The target is an HTH cro/C1-type domain-containing protein.

Target sequence: MTEKMKEIASRVRELRELSEISIEEMANHLQISPEIYQHYEEGTCDIPASVLYEIAHKFEVDMGLLLTGEETRMHIFTVTRKGKGVSVERRKQYKYENLAEKFVHKKAEPFIVTVEPRTDGKKPSKNSHPGQEFNYILEGSIKLYIHKNEVILEEGDSIFFDAGYEHAMEALNGKTAKFLAIIM

Starting minibinder sequence: QPRVDRLRFLARVALAGADPDSPDSRRLRELVARMERGGEDAPDFPALEAEARALIRRLYSRARQ

Backbone model:
Amino acid sequence: MTEKMKEIASRVRELRELSEISIEEMANHLQISPEIYQHYEEGTCDIPASVLYEIAHKFEVDMGLLLTGEETRMHIFTVTRKGKGVSVERRKQYKYENLAEKFVHKKAEPFIVTVEPRTDGKKPSKNSHPGQEFNYILEGSIKLYIHKNEVILEEGDSIFFDAGYEHAMEALNGKTAKFLAIIM
Amino acid sequence: QPRVDRLRFLARVALAGADPDSPDSRRLRELVARMERGGEDAPDFPALEAEARALIRRLYSRARQ
């Protein structure tokens, strides 16, 4: 029996109790025995997809919400709590955490970017991408290489640039740096 | 899986059929946000849960009439 099965079972039970419907009434609606239905609510067996669909339909609840406890589409707003950004692979040189992973139709990608100090004495590899980028330094100091320029950014500094020009960052003073990046 | 997760789920169910701008809807969203920040072990969780469940029942019942 999985954690997910217990979570779904709990949501089904909460819906029935909120609606003030007895186990017997629910079982009769689904055309199954009350004993089988009770097992579904206890999470002791899998609920067939067809039964879940009937339950979602009866309570007028989105199937995705019933299955996951979360809305399927986040198109008005989403909240990412401190430290709960979604880790993504973007550049091997940096650690990225997406702050709006679930939001649909984003026109900007907000990241927390962590840059470890280099120990190899080499300059970081430059990359480019379409669009514009805004960085705000949260922690530490960064040297930004962009086009033919080098810019030192300290905590509280920000920069806005055309990301179509090649750029790279390195942490200074042997310390980890972090910044907010909004890529548009 | 925590008690906060179940209350969040029920709140979303109740809010789906409710006027999003009503005082009850705004209060319920505020309570859920507060429970998300403080967690189910916070000293004020029982009071927040009780108020949230009352709002959920009121909103859900109103939407069914």
């Amino acid at each position: 029996m999985t954690e997910k099965m217990k979570e779904i079972a709990s949501r089904v039970r909460e819906l029935r109790e909120l609606s003030e419907i007895s186990i017997e009434e629910m079982a009769n609606h689904l055309q199954i025995s009350p004993e089988i239905y009770q097992h579904y609510e206890e999470g002791t067996c899998d609920i067939p997809a067809s039964v879940l669909y009937e339950i979602a339909h009866k309570f007028e609840v989105d199937m995705g919400l019933l299955l996951t406890g979360e809305e399927t589409r986040m198109h008005i707003f989403t909240v990412t709590r401190k430290g709960k950004g979604v880790s993504v692979e973007r550049r091997k040189q940096y650690k990225y955490e997406n702050l709006a992973e679930k939001f649909v139709h984003k026109k900007a990608e907000p990241f927390i970017v962590t840059v470890e100090p280099r120990t190899d004495g080499k300059k970081p590899s430059k990359n480019s991408h379409p669009g514009q980028e805004f960085n705000y330094i949260l922690e530490g100091s960064i040297k930004l290489y962009i086009h033919k320029n080098e810019v030192i950014l300290e905590e509280g500094d920000s920069i806005f640039f055309d990301a179509g020009y090649e750029h790279a960052m390195e942490a200074l003073n042997g310390k980890t740096a972090k910044f907010l990046a909004i890529i548009m | 899986q925590p008690r906060v997760d179940r209350l969040r789920f029920l709140a979303r169910v109740a809010l789906a059929g409710a006027d999003p701008d009503s005082p009850d809807s705004r209060r319920l969203r505020e309570l859920v946000a507060r429970m998300e920040r403080g967690g189910e072990d916070a000293p004020d969780f029982p009071a927040l849960e009780a108020e949230a469940r009352a709002l959920i029942r009121r909103l859900y019942s109103r939407a069914r009439q």

All structures and effects on binding described here were predicted by a computer model, and none was measured in a laboratory.

## Trial 1: E36K + S61R

Introducing E36K + S61R into the starting binder gave a predicted gain. S61, on the binder's third helix, had made no lasting contact with the target. The longer, positively charged arginine reached the target's loop residue E20, rested against it and formed a salt bridge. Position 36, on helix 2, did not engage the target as either glutamate or lysine.

The new charge pair was the likelier source of the gain, although neither substitution was tried alone. Both were carried forward, and this variant became the working design.

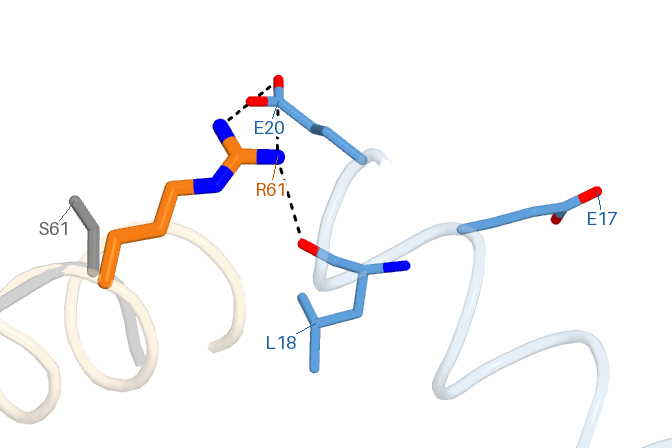
S61R beside target residues E17, L18 and E20, with the old side chain in gray, the new one in orange and the target's residues in blue. Each close-up shows one of several predicted models, with close polar atoms joined by dashes; some don't hold up in repeat predictions, and the text doesn't count them.

## Trial 2: R6Y

The predicted effect of R6Y was negative. R6, on binder helix 1, had lain against the target's E14 and formed a salt bridge with it. Tyrosine instead touched the target's S10 and R11, making a hydrogen bond to S10.

These new contacts apparently did not make up for leaving E14 altogether, a reminder that an added hydrogen bond has to be weighed against whatever it displaces. The working design kept R6.

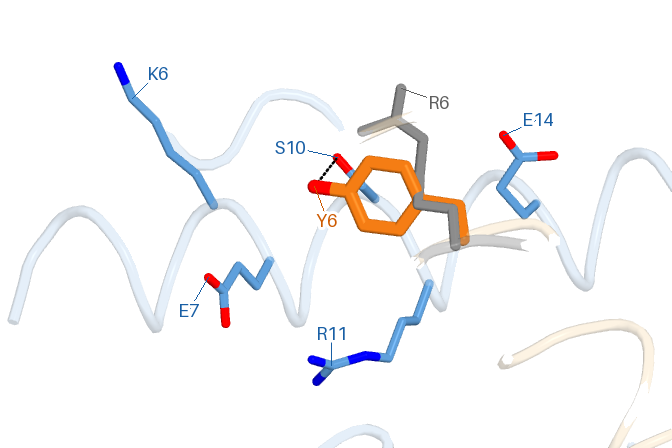
R6Y with target residues K6, E7, S10, R11 and E14.

## Trial 3: V13Y + R53H

Together, V13Y + R53H were predicted to be severely damaging. V13, on binder helix 1, had nestled against the target's hydrophobic L15 and V61, while R53, on helix 3, had formed a salt bridge with the target's E14. The variant could not be placed reliably on the target, so its contacts were unknown.

Tyrosine may have been too bulky for the space that valine filled, and histidine, being shorter than arginine and mostly neutral, would be a poor partner for E14. Either or both could have been responsible, and neither was kept.

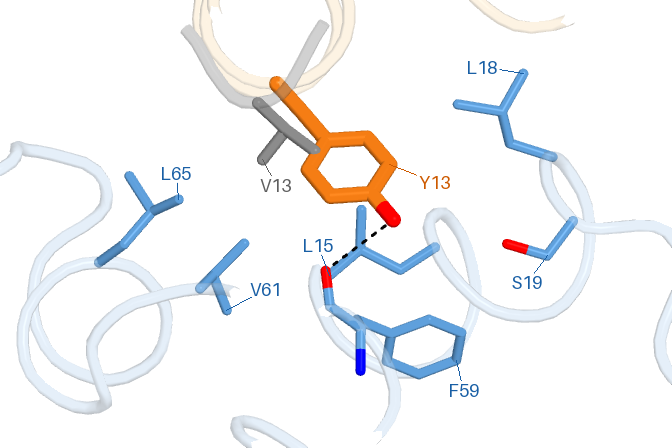
V13Y among target residues L15, L18, S19, F59, V61 and L65.

## Trial 4: F9R

F9R brought a large predicted loss. In the working design, F9 projected from helix 1 into a patch formed by the target's R11, L15, L65 and L66. With arginine there, the model found no dependable binding arrangement.

Leucines offer a nonpolar surface that suits a phenyl ring. Arginine would bring a positive charge into that setting, close to the already positive R11, which plausibly explained the result. The binder retained F9.

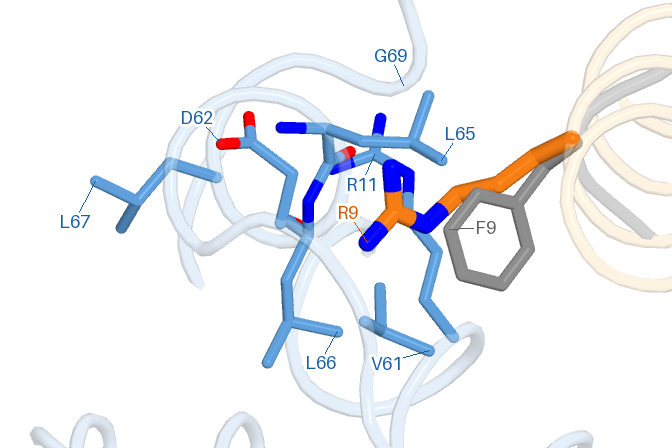
F9R, with the variant overlaid on the earlier design's pose, near target residues including R11, V61, L65 and L66.

## Trial 5: L10W

For L10W, the predicted effect was strongly negative. The binder's L10, on helix 1, had leaned against E14 on a target helix. Once it became tryptophan, the binder's position was too uncertain for contacts to be read.

One reasonable inference is that the large, rigid indole did not fit where the two helices met. Being hydrophobic was evidently not enough at this position, and the working design was left unchanged.

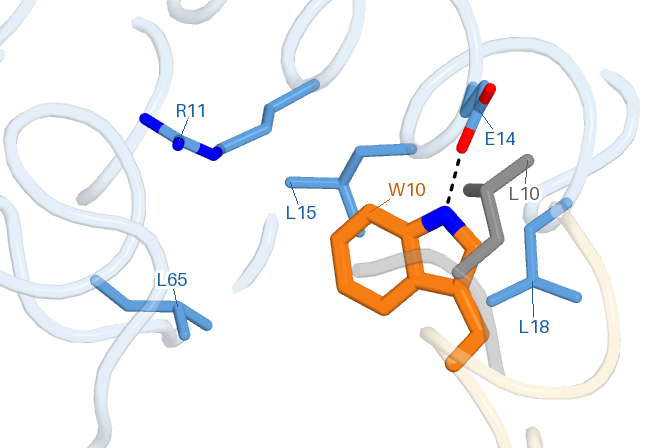
L10W alongside target residues R11, E14, L15, L18 and L65.

## Trial 6: F9D

The substitution F9D was predicted to be highly damaging. It removed the binder's ring from the target's R11, L15, L65 and L66, and no trustworthy complex emerged.

A negative charge might look like a good match for R11, but the rest of this patch is made of leucines. Aspartate is too short to cover them and is costly to pull out of water, which probably outweighed any attraction. The variant was set aside.

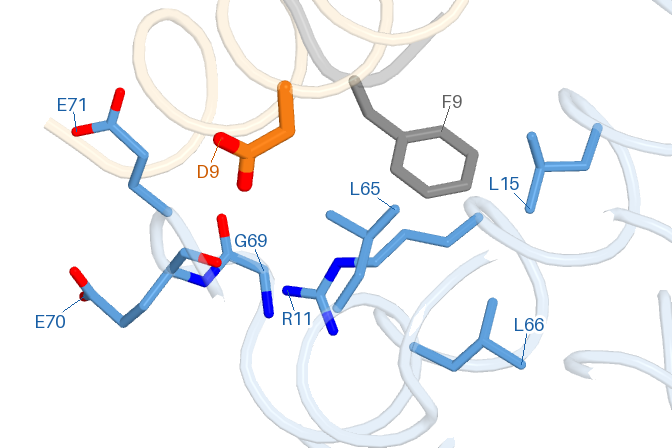
F9D with target residues R11, L15, L65, L66, G69, E70 and E71.

## Trial 7: F9E + I56L

A large predicted loss followed F9E + I56L. Beforehand, the binder's F9 had occupied its leucine-rich patch, and I56, on helix 3, had touched the target's L18. Afterward, the model could not say with confidence where the binder sat.

Isoleucine to leucine is a conservative change, whereas glutamate put a charge where arginine and aspartate had each fared badly. F9E was therefore the stronger suspect, though the effect of I56L could not be separated from it. Both were dropped.

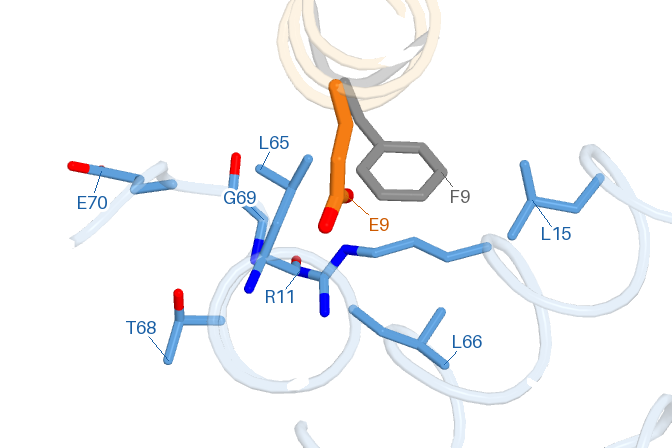
F9E, with the variant superimposed on the earlier design's pose, near target residues including R11, L15, L65 and L66.

## Trial 8: R12I

R12I was predicted to be advantageous. In the working design, R12 on helix 1 had rested against the target's L65. Isoleucine preserved that contact and also touched E71 in a target loop. Elsewhere, the binder's R61 stopped packing against the target's E20.

A compact, branched hydrocarbon probably suited L65 better than a long, flexible, charged side chain did. It could also lie against the nonpolar stem of E71, since a glutamate does not always need a positive partner. I12 joined the working design.

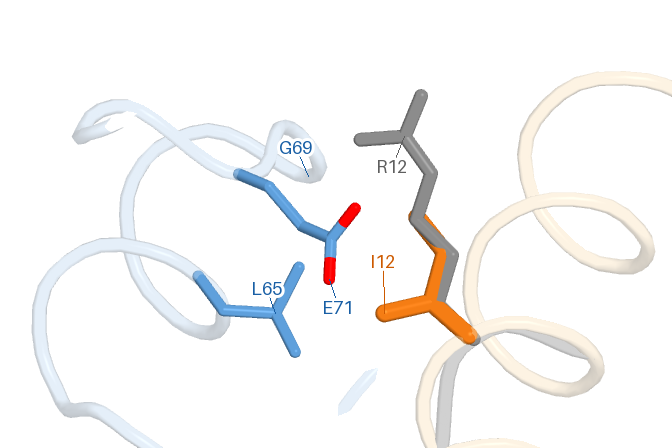
R12I, with the old binder overlaid on the new pose, beside target residues L65, G69 and E71.

## Trial 9: R37N

R37N was predicted to be tolerated, with essentially no change in binding. Position 37 lay on binder helix 2, and neither arginine nor asparagine made a persistent contact with the target.

The neutral result fitted a side chain that took no part in the interface. With no advantage on offer, the working design stayed with R37.

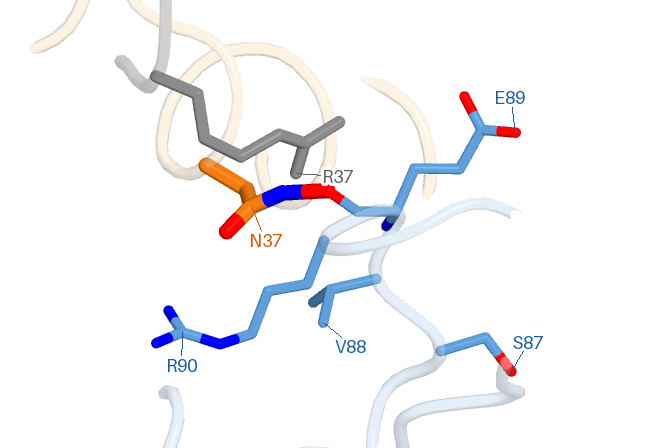
R37N shown with target residues S87, V88, E89 and R90.

## Trial 10: F9W + R64W

The predicted effect of F9W + R64W was sharply negative. The binder's W9 still touched the target's R11, L15, L65 and L66, and it added contact with G69 and a hydrogen bond to the backbone of L65. On binder helix 3, W64 settled against the target's F59, whereas R64 had lacked a stable partner. The binder also shifted on the target, and its R8 gained a hydrogen bond to the backbone of the target's G69.

The contacts alone did not explain the loss. The shift hinted that the extra bulk pushed the binder into a less favorable position, but neither tryptophan could be singled out. The pair was not carried forward.

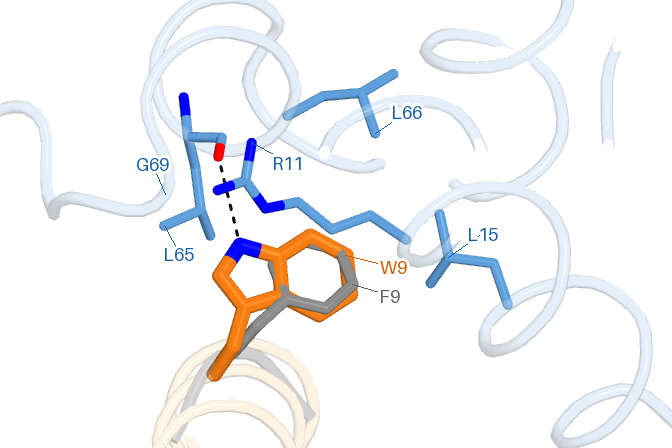
F9W among target residues R11, L15, L65, L66 and G69.

## Trial 11: R64K

With R64K, the predicted effect was about neutral. The binder's R64 had held no consistent target contact in the working design, while lysine formed a salt bridge with the target's loop residue E60.

A charge pair so near the end of the binder may be mobile and exposed to water, which would limit its value. The working design kept its arginine.

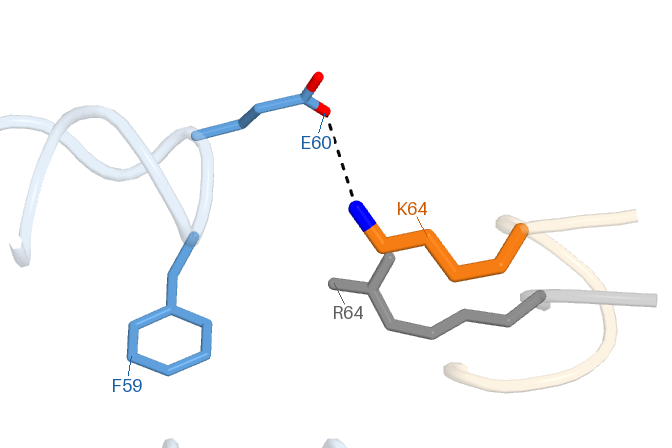
R64K next to target residues F59 and E60.

## Trial 12: I12P + D21G

Combining I12P + D21G produced a predicted loss. The binder's I12 had touched the target's L65 and E71, but proline held only E71. Position 21, in a binder loop, had no regular contact before or after, and the binder's R61 resumed packing against the target's E20.

Losing L65 was one plausible cause. Proline also lacks the backbone NH that helps hold a helix together, and glycine could have loosened the loop, so the loss could not be assigned to one substitution. Neither was adopted.

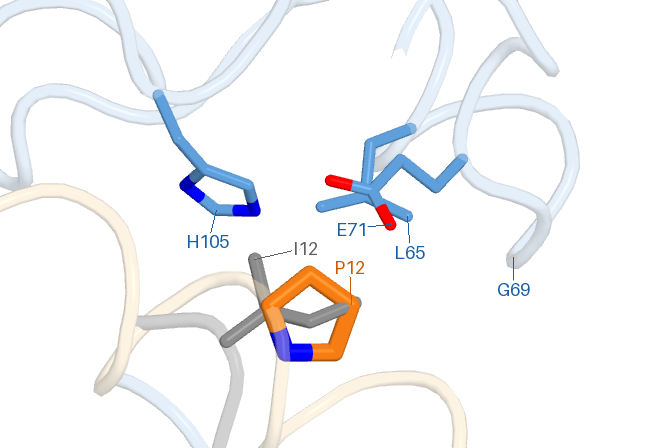
I12P with target residues L65, G69, E71 and H105.

## Trial 13: R6M

The predicted effect of R6M was positive. The binder's R6 had packed against the target's E14 and formed a salt bridge with it, but had also sat near the like charge of the target's R13. Methionine gave up the salt bridge and lay along the target's S10, R11 and E14. On binder helix 3, R57 gained contact with the target's L18, and R61 again packed against E20.

Relief from repulsion may have helped, but tyrosine had also removed the charge and fared worse, albeit in an earlier working design. The likely difference was that flexible methionine reached S10 and R11 while staying on E14. M6 became part of the working design.

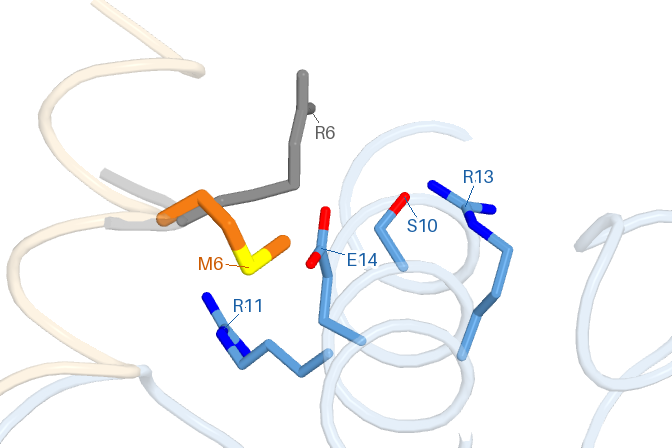
R6M beside target residues S10, R11, R13 and E14.

## Trial 14: F9I + R53M

F9I + R53M was predicted to be very damaging. At binder position 9, isoleucine stayed in touch with the target's R11 and L65 and picked up G69, but lost L15 and L66. The binder's M53 found no steady partner to replace the salt bridge with the target's E14, while its R8 gained a hydrogen bond to the backbone of G69.

Poorer coverage of the leucines and the missing charge pair could both have contributed, in unknown shares. The working design retained F9 and R53.

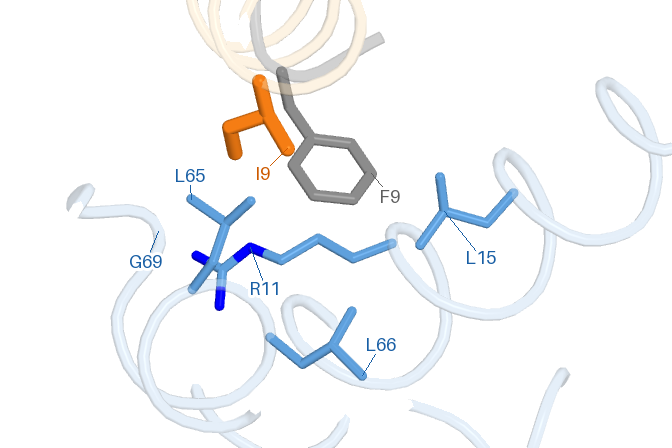
F9I among target residues R11, L15, L65, L66 and G69.

## Trial 15: L10Q

L10Q led to a large predicted loss. Where the binder's leucine had packed against the target's E14, glutamine made a hydrogen bond to it. Binder helix 3 suffered too: R53 lost its salt bridge with E14, and R57 and R61 no longer packed against the target's L18 and E20, respectively.

Glutamine may have competed with R53 for E14, or removed nonpolar support that helped seat helix 3. Taken with L10W, this suggested that position 10 needed both moderate size and hydrophobic character. L10 stayed.

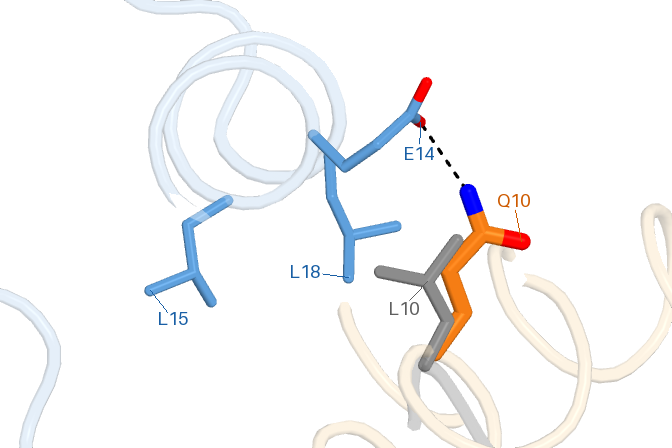
L10Q with target residues E14, L15 and L18.

## The best design and what the target favors

The best design in the series carried R6M + R12I + E36K + S61R. It showed a large predicted gain over the start, and its interface was modelled with confidence.

Final sequence: QPRVDMLRFLAIVALAGADPDSPDSRRLRELVARMKRGGEDAPDFPALEAEARALIRRLYRRARQ

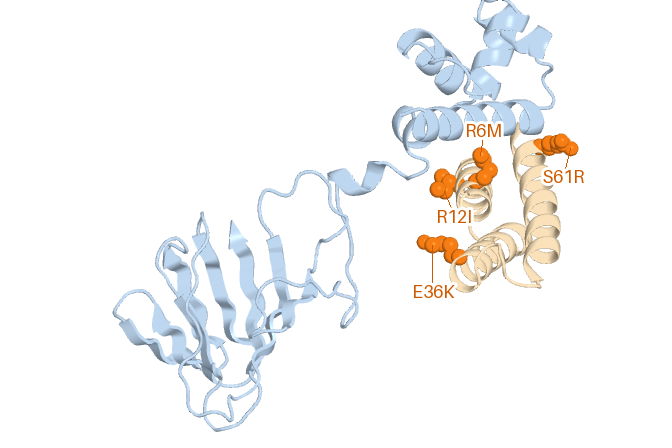
The whole final complex, with the target in pale blue, the binder in pale orange and the side chains that differ from the start as orange spheres.

The predictions favored a binder that used helix 1 mainly for nonpolar packing. F9 covered the target's R11, L15, L65 and L66, with V13 alongside on L15 and V61. Leucine was preferred at binder position 10 against the target's E14, flexible methionine at position 6 along S10, R11 and E14, and branched isoleucine at position 12 against L65 and E71.

Helix 3 combined packing with positive charge. The binder's I56, R57 and Y60 gathered on the target's L18, and Y60 also made a hydrogen bond to S19. Arginines at binder positions 53 and 61 paired with the target's E14 and E20, although their individual contributions were never isolated. The final model also paired the binder's R64 with the target's E60 and, from helix 1, R8 with E70. Lysine served about as well at position 64.

The predictions argued against charge at binder position 9, a very bulky or polar residue at position 10, and tyrosine at position 6. With less certainty, because these came in paired substitutions, they also disfavored tryptophan or isoleucine at position 9, proline at 12, tyrosine at 13 and the removal of R53. Overall, they favored closely fitting hydrophobic side chains on the target's helices, flanked by arginines within reach of its glutamates.